# Fitting a nanobody to a DUF3572 domain-containing protein

How does a binder grip a surface that offers so few polar handles? At this site on a DUF3572 domain-containing protein, one helix presents valine, leucine, glycine and alanine, beside a patch of larger nonpolar side chains. Charged and polar groups lie around the rim. A binder has to cover the greasy middle while suiting the chemistry of the edges.

Every structure and outcome here comes from a computer model, and none from measurement.

Target: MRQDEAEVIGVQALGWIAAKDDLLDVFMGSSGVGLDMMRENAQDPEFLASVLDFLCLDDAWVTEFCESHDLPTDRPMRARQALPGGQQVHWT

Starting nanobody: QVQLQESGGGLVQAGGSLRLSCAASGNIDSNYFMGWYRQAPGKEREFVAGILMGYPNYADSVKGRFTISRDNAKNTVYLQMNSLKPEDTAVYYCAALDFPTFTRYWGQGTQVTVSS

Numbering runs sequentially along each chain, without an antibody scheme. Edits are always in the binder, and the target's residues are identified as such. Each step is compared with the parent, the best design up to that point.

## The helix face and its rim

The first step is L52D+R104N. In CDR2, L52 rests on target V11, L14 and G15. In CDR3, R104 forms a salt bridge with target D21 and a hydrogen bond to the backbone of target A18. The predicted verdict is a large loss, and the model finds no reliable placement for the binder. Burying a carboxylate against nonpolar groups is costly, and asparagine cannot form a salt bridge, so either edit could be responsible.

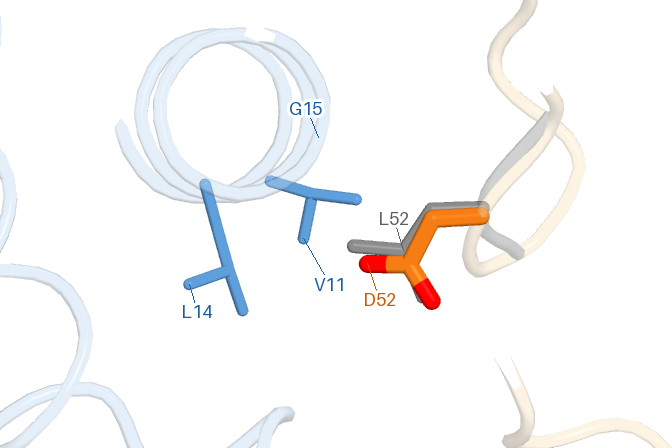
L52D, overlaid on the parent's pose beside target V11, L14 and G15, with the old side chain gray, the new one orange and target residues blue. The close-ups each come from a single predicted structure, whose polar contacts are dashed; the description keeps to bonds found in a majority of the models.

Next comes F33L+Y55V. F33 in CDR1 covers target G15, A18 and A19, while Y55 in CDR2 lies along target V8, V11 and Q12. With these edits, the modelled complex appears less stable than the parent's. L33 reaches only target A18, V55 lets go of target V8, and binder residues 52, 57 and 97 also shed contacts. The smaller side chains probably leave too much of the helix uncovered.

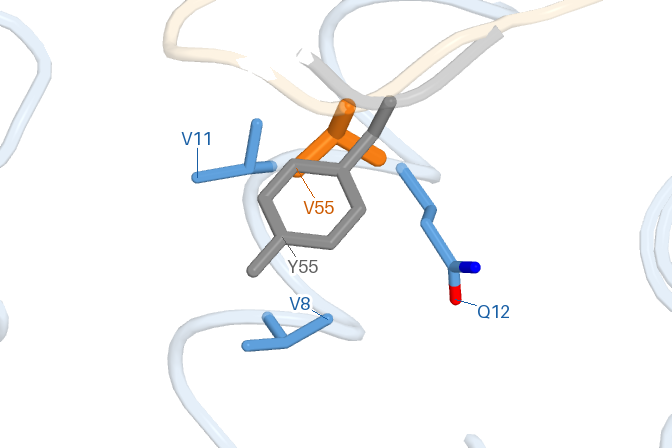
Y55V beside target V8, V11 and Q12.

N31D+R104V changes a CDR1 residue that grazes target Q43, along with the arginine paired with target D21. Predicted binding trails the parent's by a wide margin, with no dependable pose. R104 is missing from both unplaced variants, which suggests that its salt bridge matters, though each has a second edit.

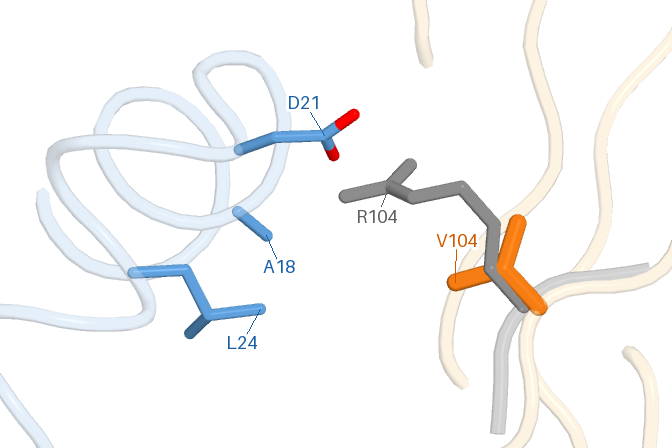
R104V, overlaid on the parent's pose near target A18, D21 and L24.

## Position 57 and the CDR3 loop

G54P+N57E alters CDR2 twice. G54 has no lasting contact, while N57 leans on target W16 and hydrogen-bonds to target H69. Introducing the pair lowers predicted affinity. E57 keeps both partners and adds target G15 and A19, but binder M53 slips off target V11 and A42, and framework Y37 loses its hydrogen bond to the target A19 backbone. P54 still makes no lasting contact, yet its rigid ring may distort the loop.

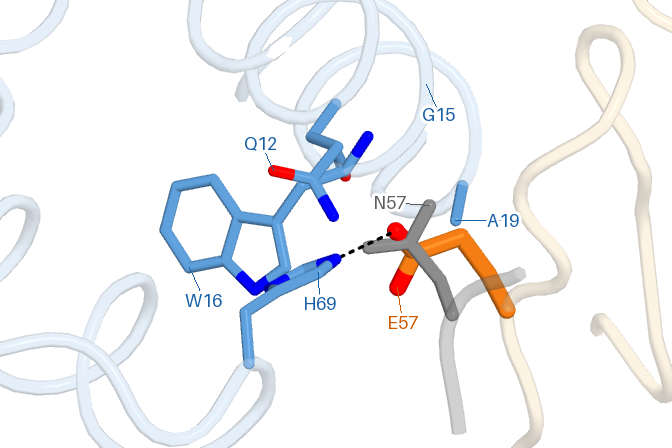
N57E among target Q12, G15, W16, A19 and H69.

N57E+P100R makes the same edit beside target W16 and H69 and replaces a CDR3 proline that just brushes target R39. The computed result is tighter binding, and this variant becomes the parent. E57 lies over target G15 and W16 and holds the bond to H69, while R100 only skims target M38 and E40. Binder S30 and N31 gain hydrogen bonds to target Q43 and the A42 backbone, although Y37, L52 and L97 each give up a contact. The credit cannot be divided, but E57 is evidently acceptable here, which casts suspicion on G54P in the previous step.

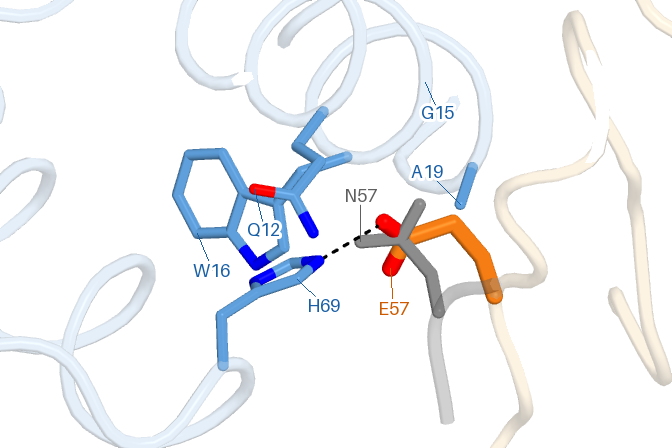
N57E with target Q12, G15, W16, A19 and H69 around it.

F102M replaces a CDR3 ring that sits on target F27 and M28. The predicted verdict is roughly neutral, and the parent keeps F102. Methionine settles against target L24, M28, L35 and M38. A flexible nonpolar chain seems able to serve this patch about as well as a ring.

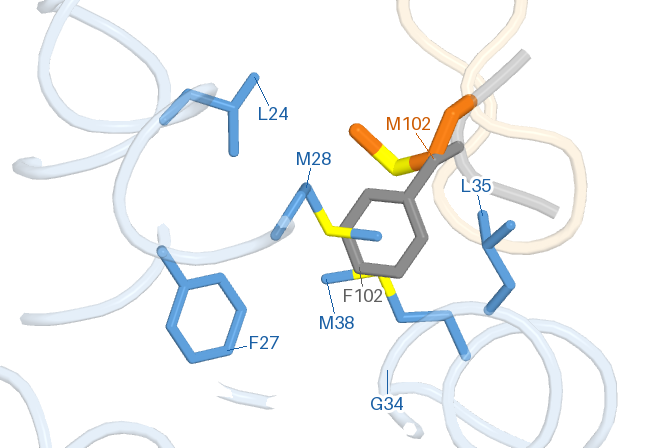
F102M near target L24, F27, M28, L35 and M38.

E57S shortens the side chain that spans target G15 and W16 and bonds to H69. Carrying it, the modelled complex appears far less stable. Serine still hydrogen-bonds to target H69 but loses the packing. That bond alone is apparently not enough, and glutamate's length or charge probably contributes too.

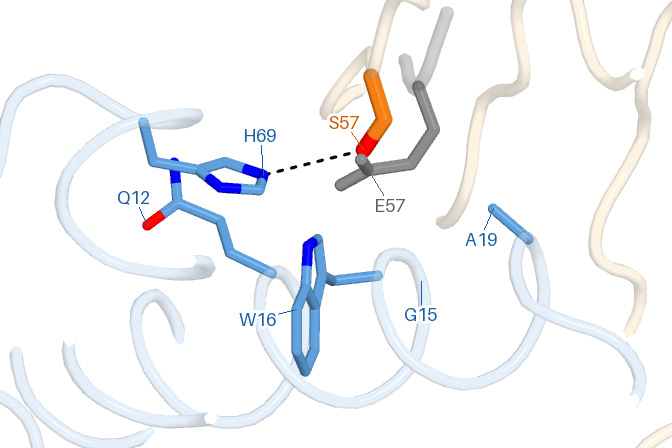
E57S near target G15, W16 and H69.

## CDR2 against the helix

L52F+E57M enlarges the leucine on target V11 and L14 and replaces the glutamate bonded to target H69. Predicted binding falls short of the parent's. F52 adds target G15, and M57 lies against target G15, W16, S68 and H69 without the hydrogen bond. Binder Y37, K63 and L97 gain contacts, while S30 and N31 lose their hydrogen bonds. Broader packing may not make up for the missing polar interactions.

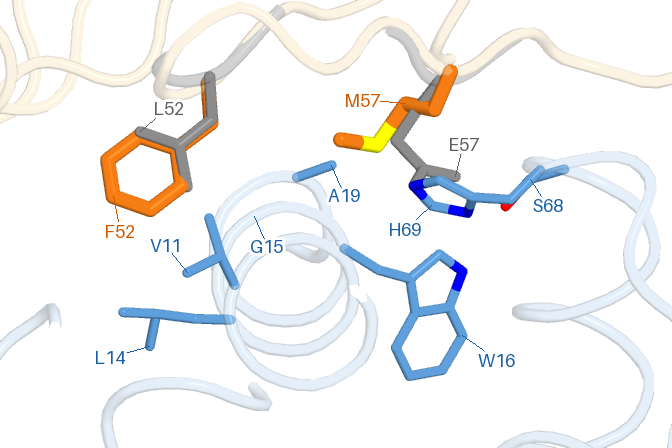
L52F+E57M near target V11, L14, G15, W16, S68 and H69, with the parent overlaid on the variant's pose.

L52F now comes alone, again replacing the leucine on target V11 and L14. It raises predicted affinity and is carried forward. F52 has the same partners, but binder N31 now nestles against target A42, E57 reaches target A19, and the R100 backbone bonds to target R39. The ring may seat the whole binder better.

This also clarifies the previous step: E57M is what turns the predicted gain into a loss. With serine and methionine both faring worse, position 57 seems to need reach and a polar tip together.

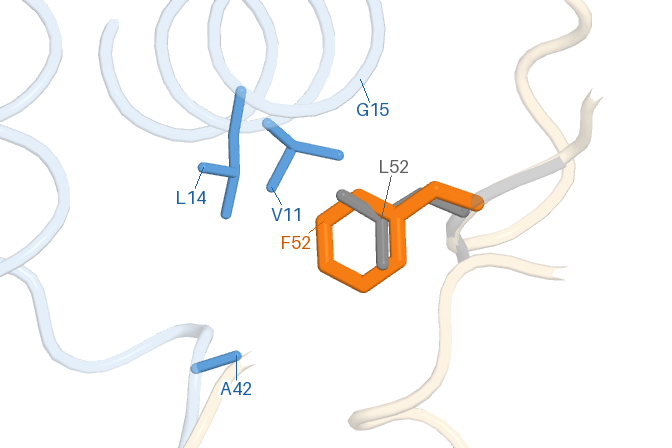
L52F beside target V11, L14, G15 and A42.

F52S+Y55L removes two rings, one on target V11 and L14 and the other on target V8, V11 and Q12. Computed binding is much weaker. S52 hardly meets the helix, L55 misses target V8, and binder E57 leaves target A19. As with F33L+Y55V, less bulk over this face is the likely cause.

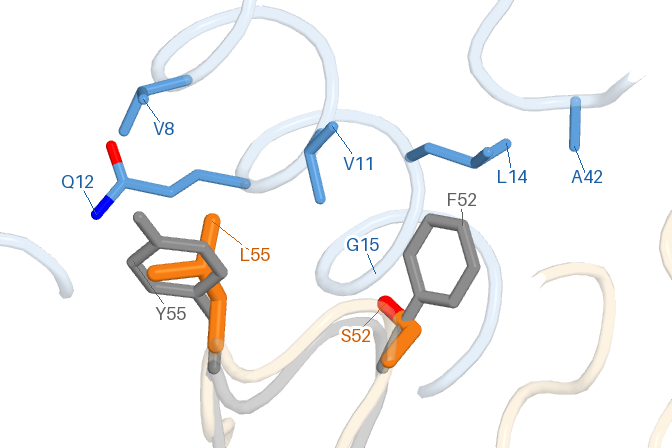
F52S+Y55L along target V8, V11, Q12, L14 and G15.

## Around the target's loop

R100W replaces an arginine that rests on target E40 and bonds through its backbone to target R39. The predicted verdict is a loss. Tryptophan spreads over target R39, E40 and N41, and binder Y37 and F52 gain contacts, but the backbone bond disappears. This polar loop probably offers little reward for a large ring, and may prefer a positive charge near target E40.

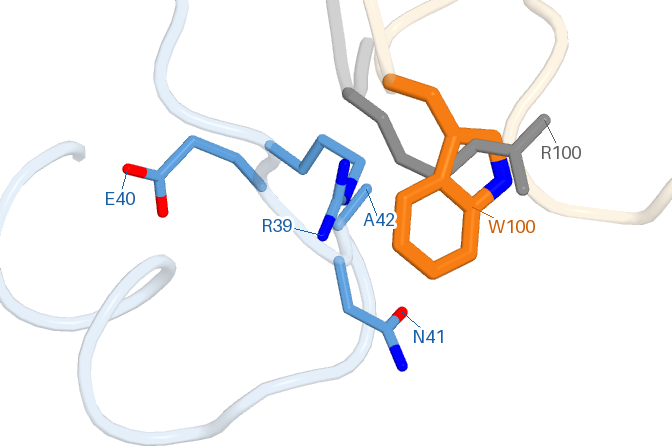
R100W beside target R39, E40, N41 and A42.

M53V+F99L trims two nonpolar residues. M53 touches target V11 and Q43, while F99 touches target L14 and A18 and makes a backbone hydrogen bond to target R39. The modelled complex appears more stable, so both edits enter the parent. V53 retains its partners, L99 keeps only target L14, and binder F52 extends onto target G15. The contacts do not readily explain the gain, though smaller neighbors might let F52 settle.

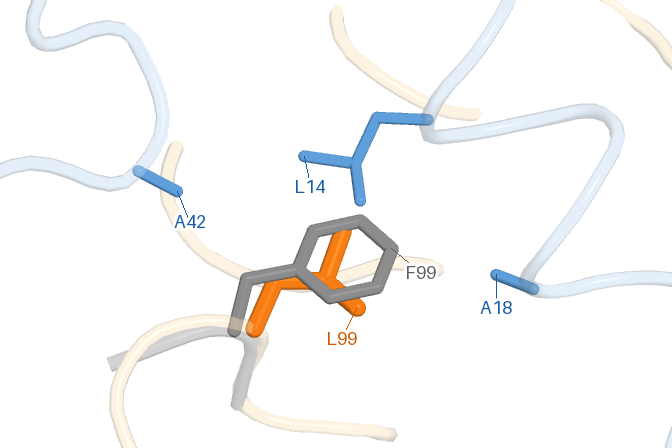
F99L near target L14, A18 and A42.

L99W+R100E changes the leucine on target L14 and the arginine now lying along target R39, E40 and N41. Predicted binding drops far below the parent's. W99 reaches target L14, A18, L24 and A42, while binder F102 loses target L24. E100 shifts to target M38 and R39, bonding backbone to backbone with M38. Crowding by tryptophan or a negative charge near target E40 could each outweigh the added contacts.

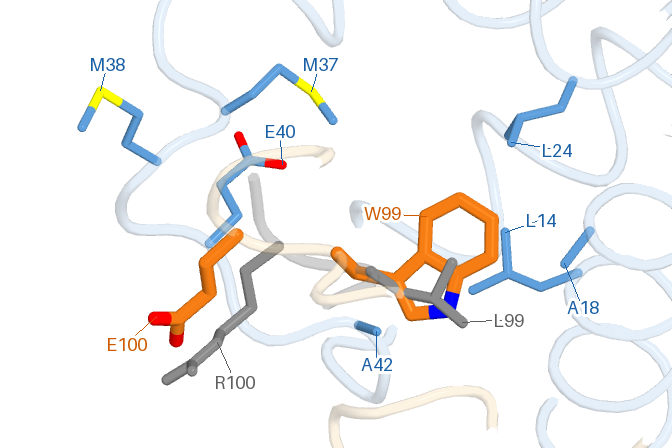
L99W+R100E near target L14, A18, L24, M38, E40 and A42.

## Aromatic side chains across the interface

F33M+Y55R replaces the ring over target G15, A18 and A19 and the ring along target V8, V11 and Q12. The pair sharply lowers predicted affinity, leaving the binder's position uncertain. Both new side chains are long, so length alone seems a poor substitute for a flat ring, though their effects cannot be separated.

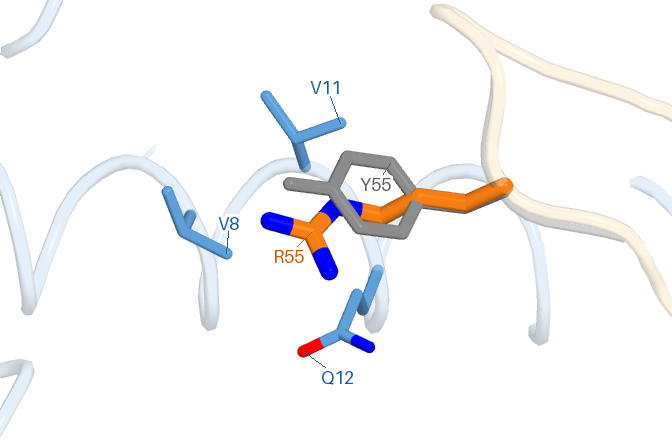
Y55R, overlaid on the parent's pose beside target V8, V11 and Q12.

F102Y adds a hydroxyl to the ring that now nests among target L24, F27, M28 and V33. The calculation gives much weaker binding. Y102 is modelled away from that patch, touching target Q43 and bonding to the R39 backbone, and binder N31 loses its packing on target A42. Since methionine is tolerated in an earlier parent, the likely problem is the cost of burying a polar group there.

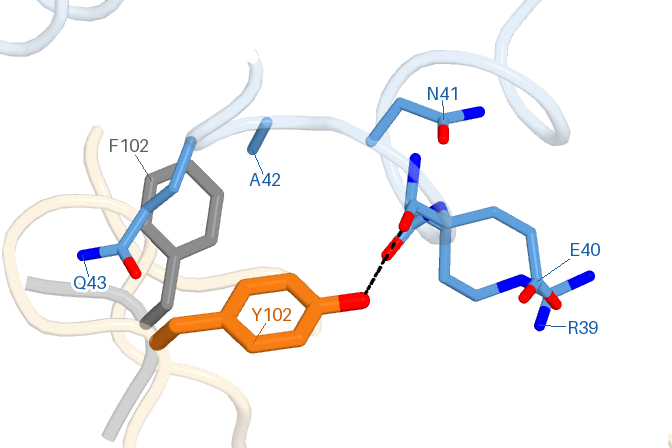
F102Y near target R39, E40, N41, A42 and Q43, with the parent overlaid on the variant's pose.

N31I+F52Y changes the asparagine that touches target A42 and bonds to its backbone, plus the ring on target V11, L14 and G15. The predicted verdict is a heavy loss, without a trustworthy pose. Isoleucine has no side-chain hydrogen-bonding group, and tyrosine brings a hydroxyl to a nonpolar surface. Either might be the cause.

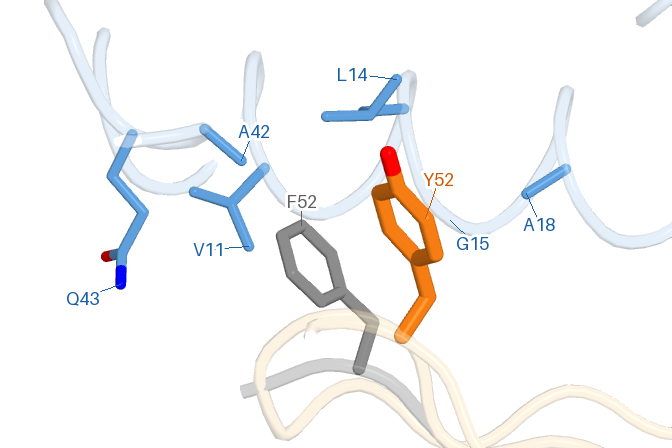
F52Y, overlaid on the parent's pose near target V11, L14, G15 and A42.

F33Y+F102Y adds hydroxyls to the ring over target G15, A18 and A19 and the ring among target L24, F27, M28 and V33. The modelled complex appears far less stable, and no convincing arrangement emerges. F102Y already causes a large predicted loss alone, so this step says little about F33Y.

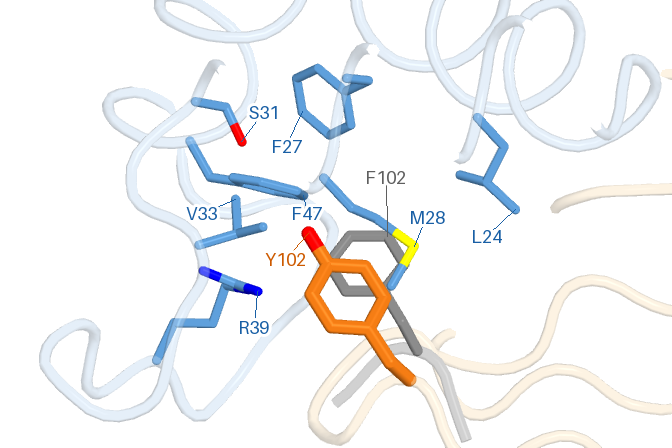
F102Y, overlaid on the parent's pose among target L24, F27, M28 and V33.

## What the target wants

The best design overall carries L52F+M53V+N57E+F99L+P100R. It is predicted to bind far better than the starting nanobody, and its interface is modelled with confidence.

Final nanobody: QVQLQESGGGLVQAGGSLRLSCAASGNIDSNYFMGWYRQAPGKEREFVAGIFVGYPEYADSVKGRFTISRDNAKNTVYLQMNSLKPEDTAVYYCAALDLRTFTRYWGQGTQVTVSS

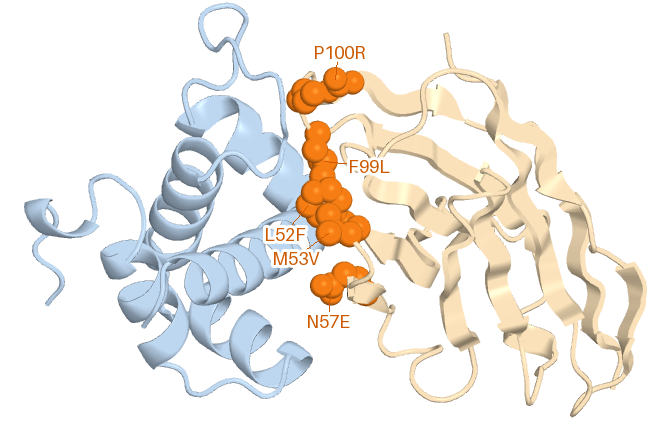
The whole final complex, with the target pale blue, the binder pale orange and side chains that differ from the start as orange spheres.

The predictions favor broad rings over the target's helix from V8 to A19, supplied by binder F33, F52 and Y55, with framework F47 also on target A19. The evidence is clearest for F52, since positions 33 and 55 change only in paired edits. Beside these rings, the modest nonpolar V53 and L99 are favored as a pair. Position 102 needs a nonpolar side chain for the patch around target L24 and M28, where phenylalanine and methionine do about equally well.

At the rim, the predictions favor glutamate at 57, long enough to cross target W16 and polar enough to bond with H69, and arginine at 100 beside target E40. With less certainty, they support keeping R104 for target D21 and N31 for the target A42 backbone.

They argue against shrinking the rings on the helix, putting polar groups at 52 or 102, and placing tryptophan at 100. Extra contacts alone are a poor guide, since several variants touch more of this target and are still predicted to bind less well.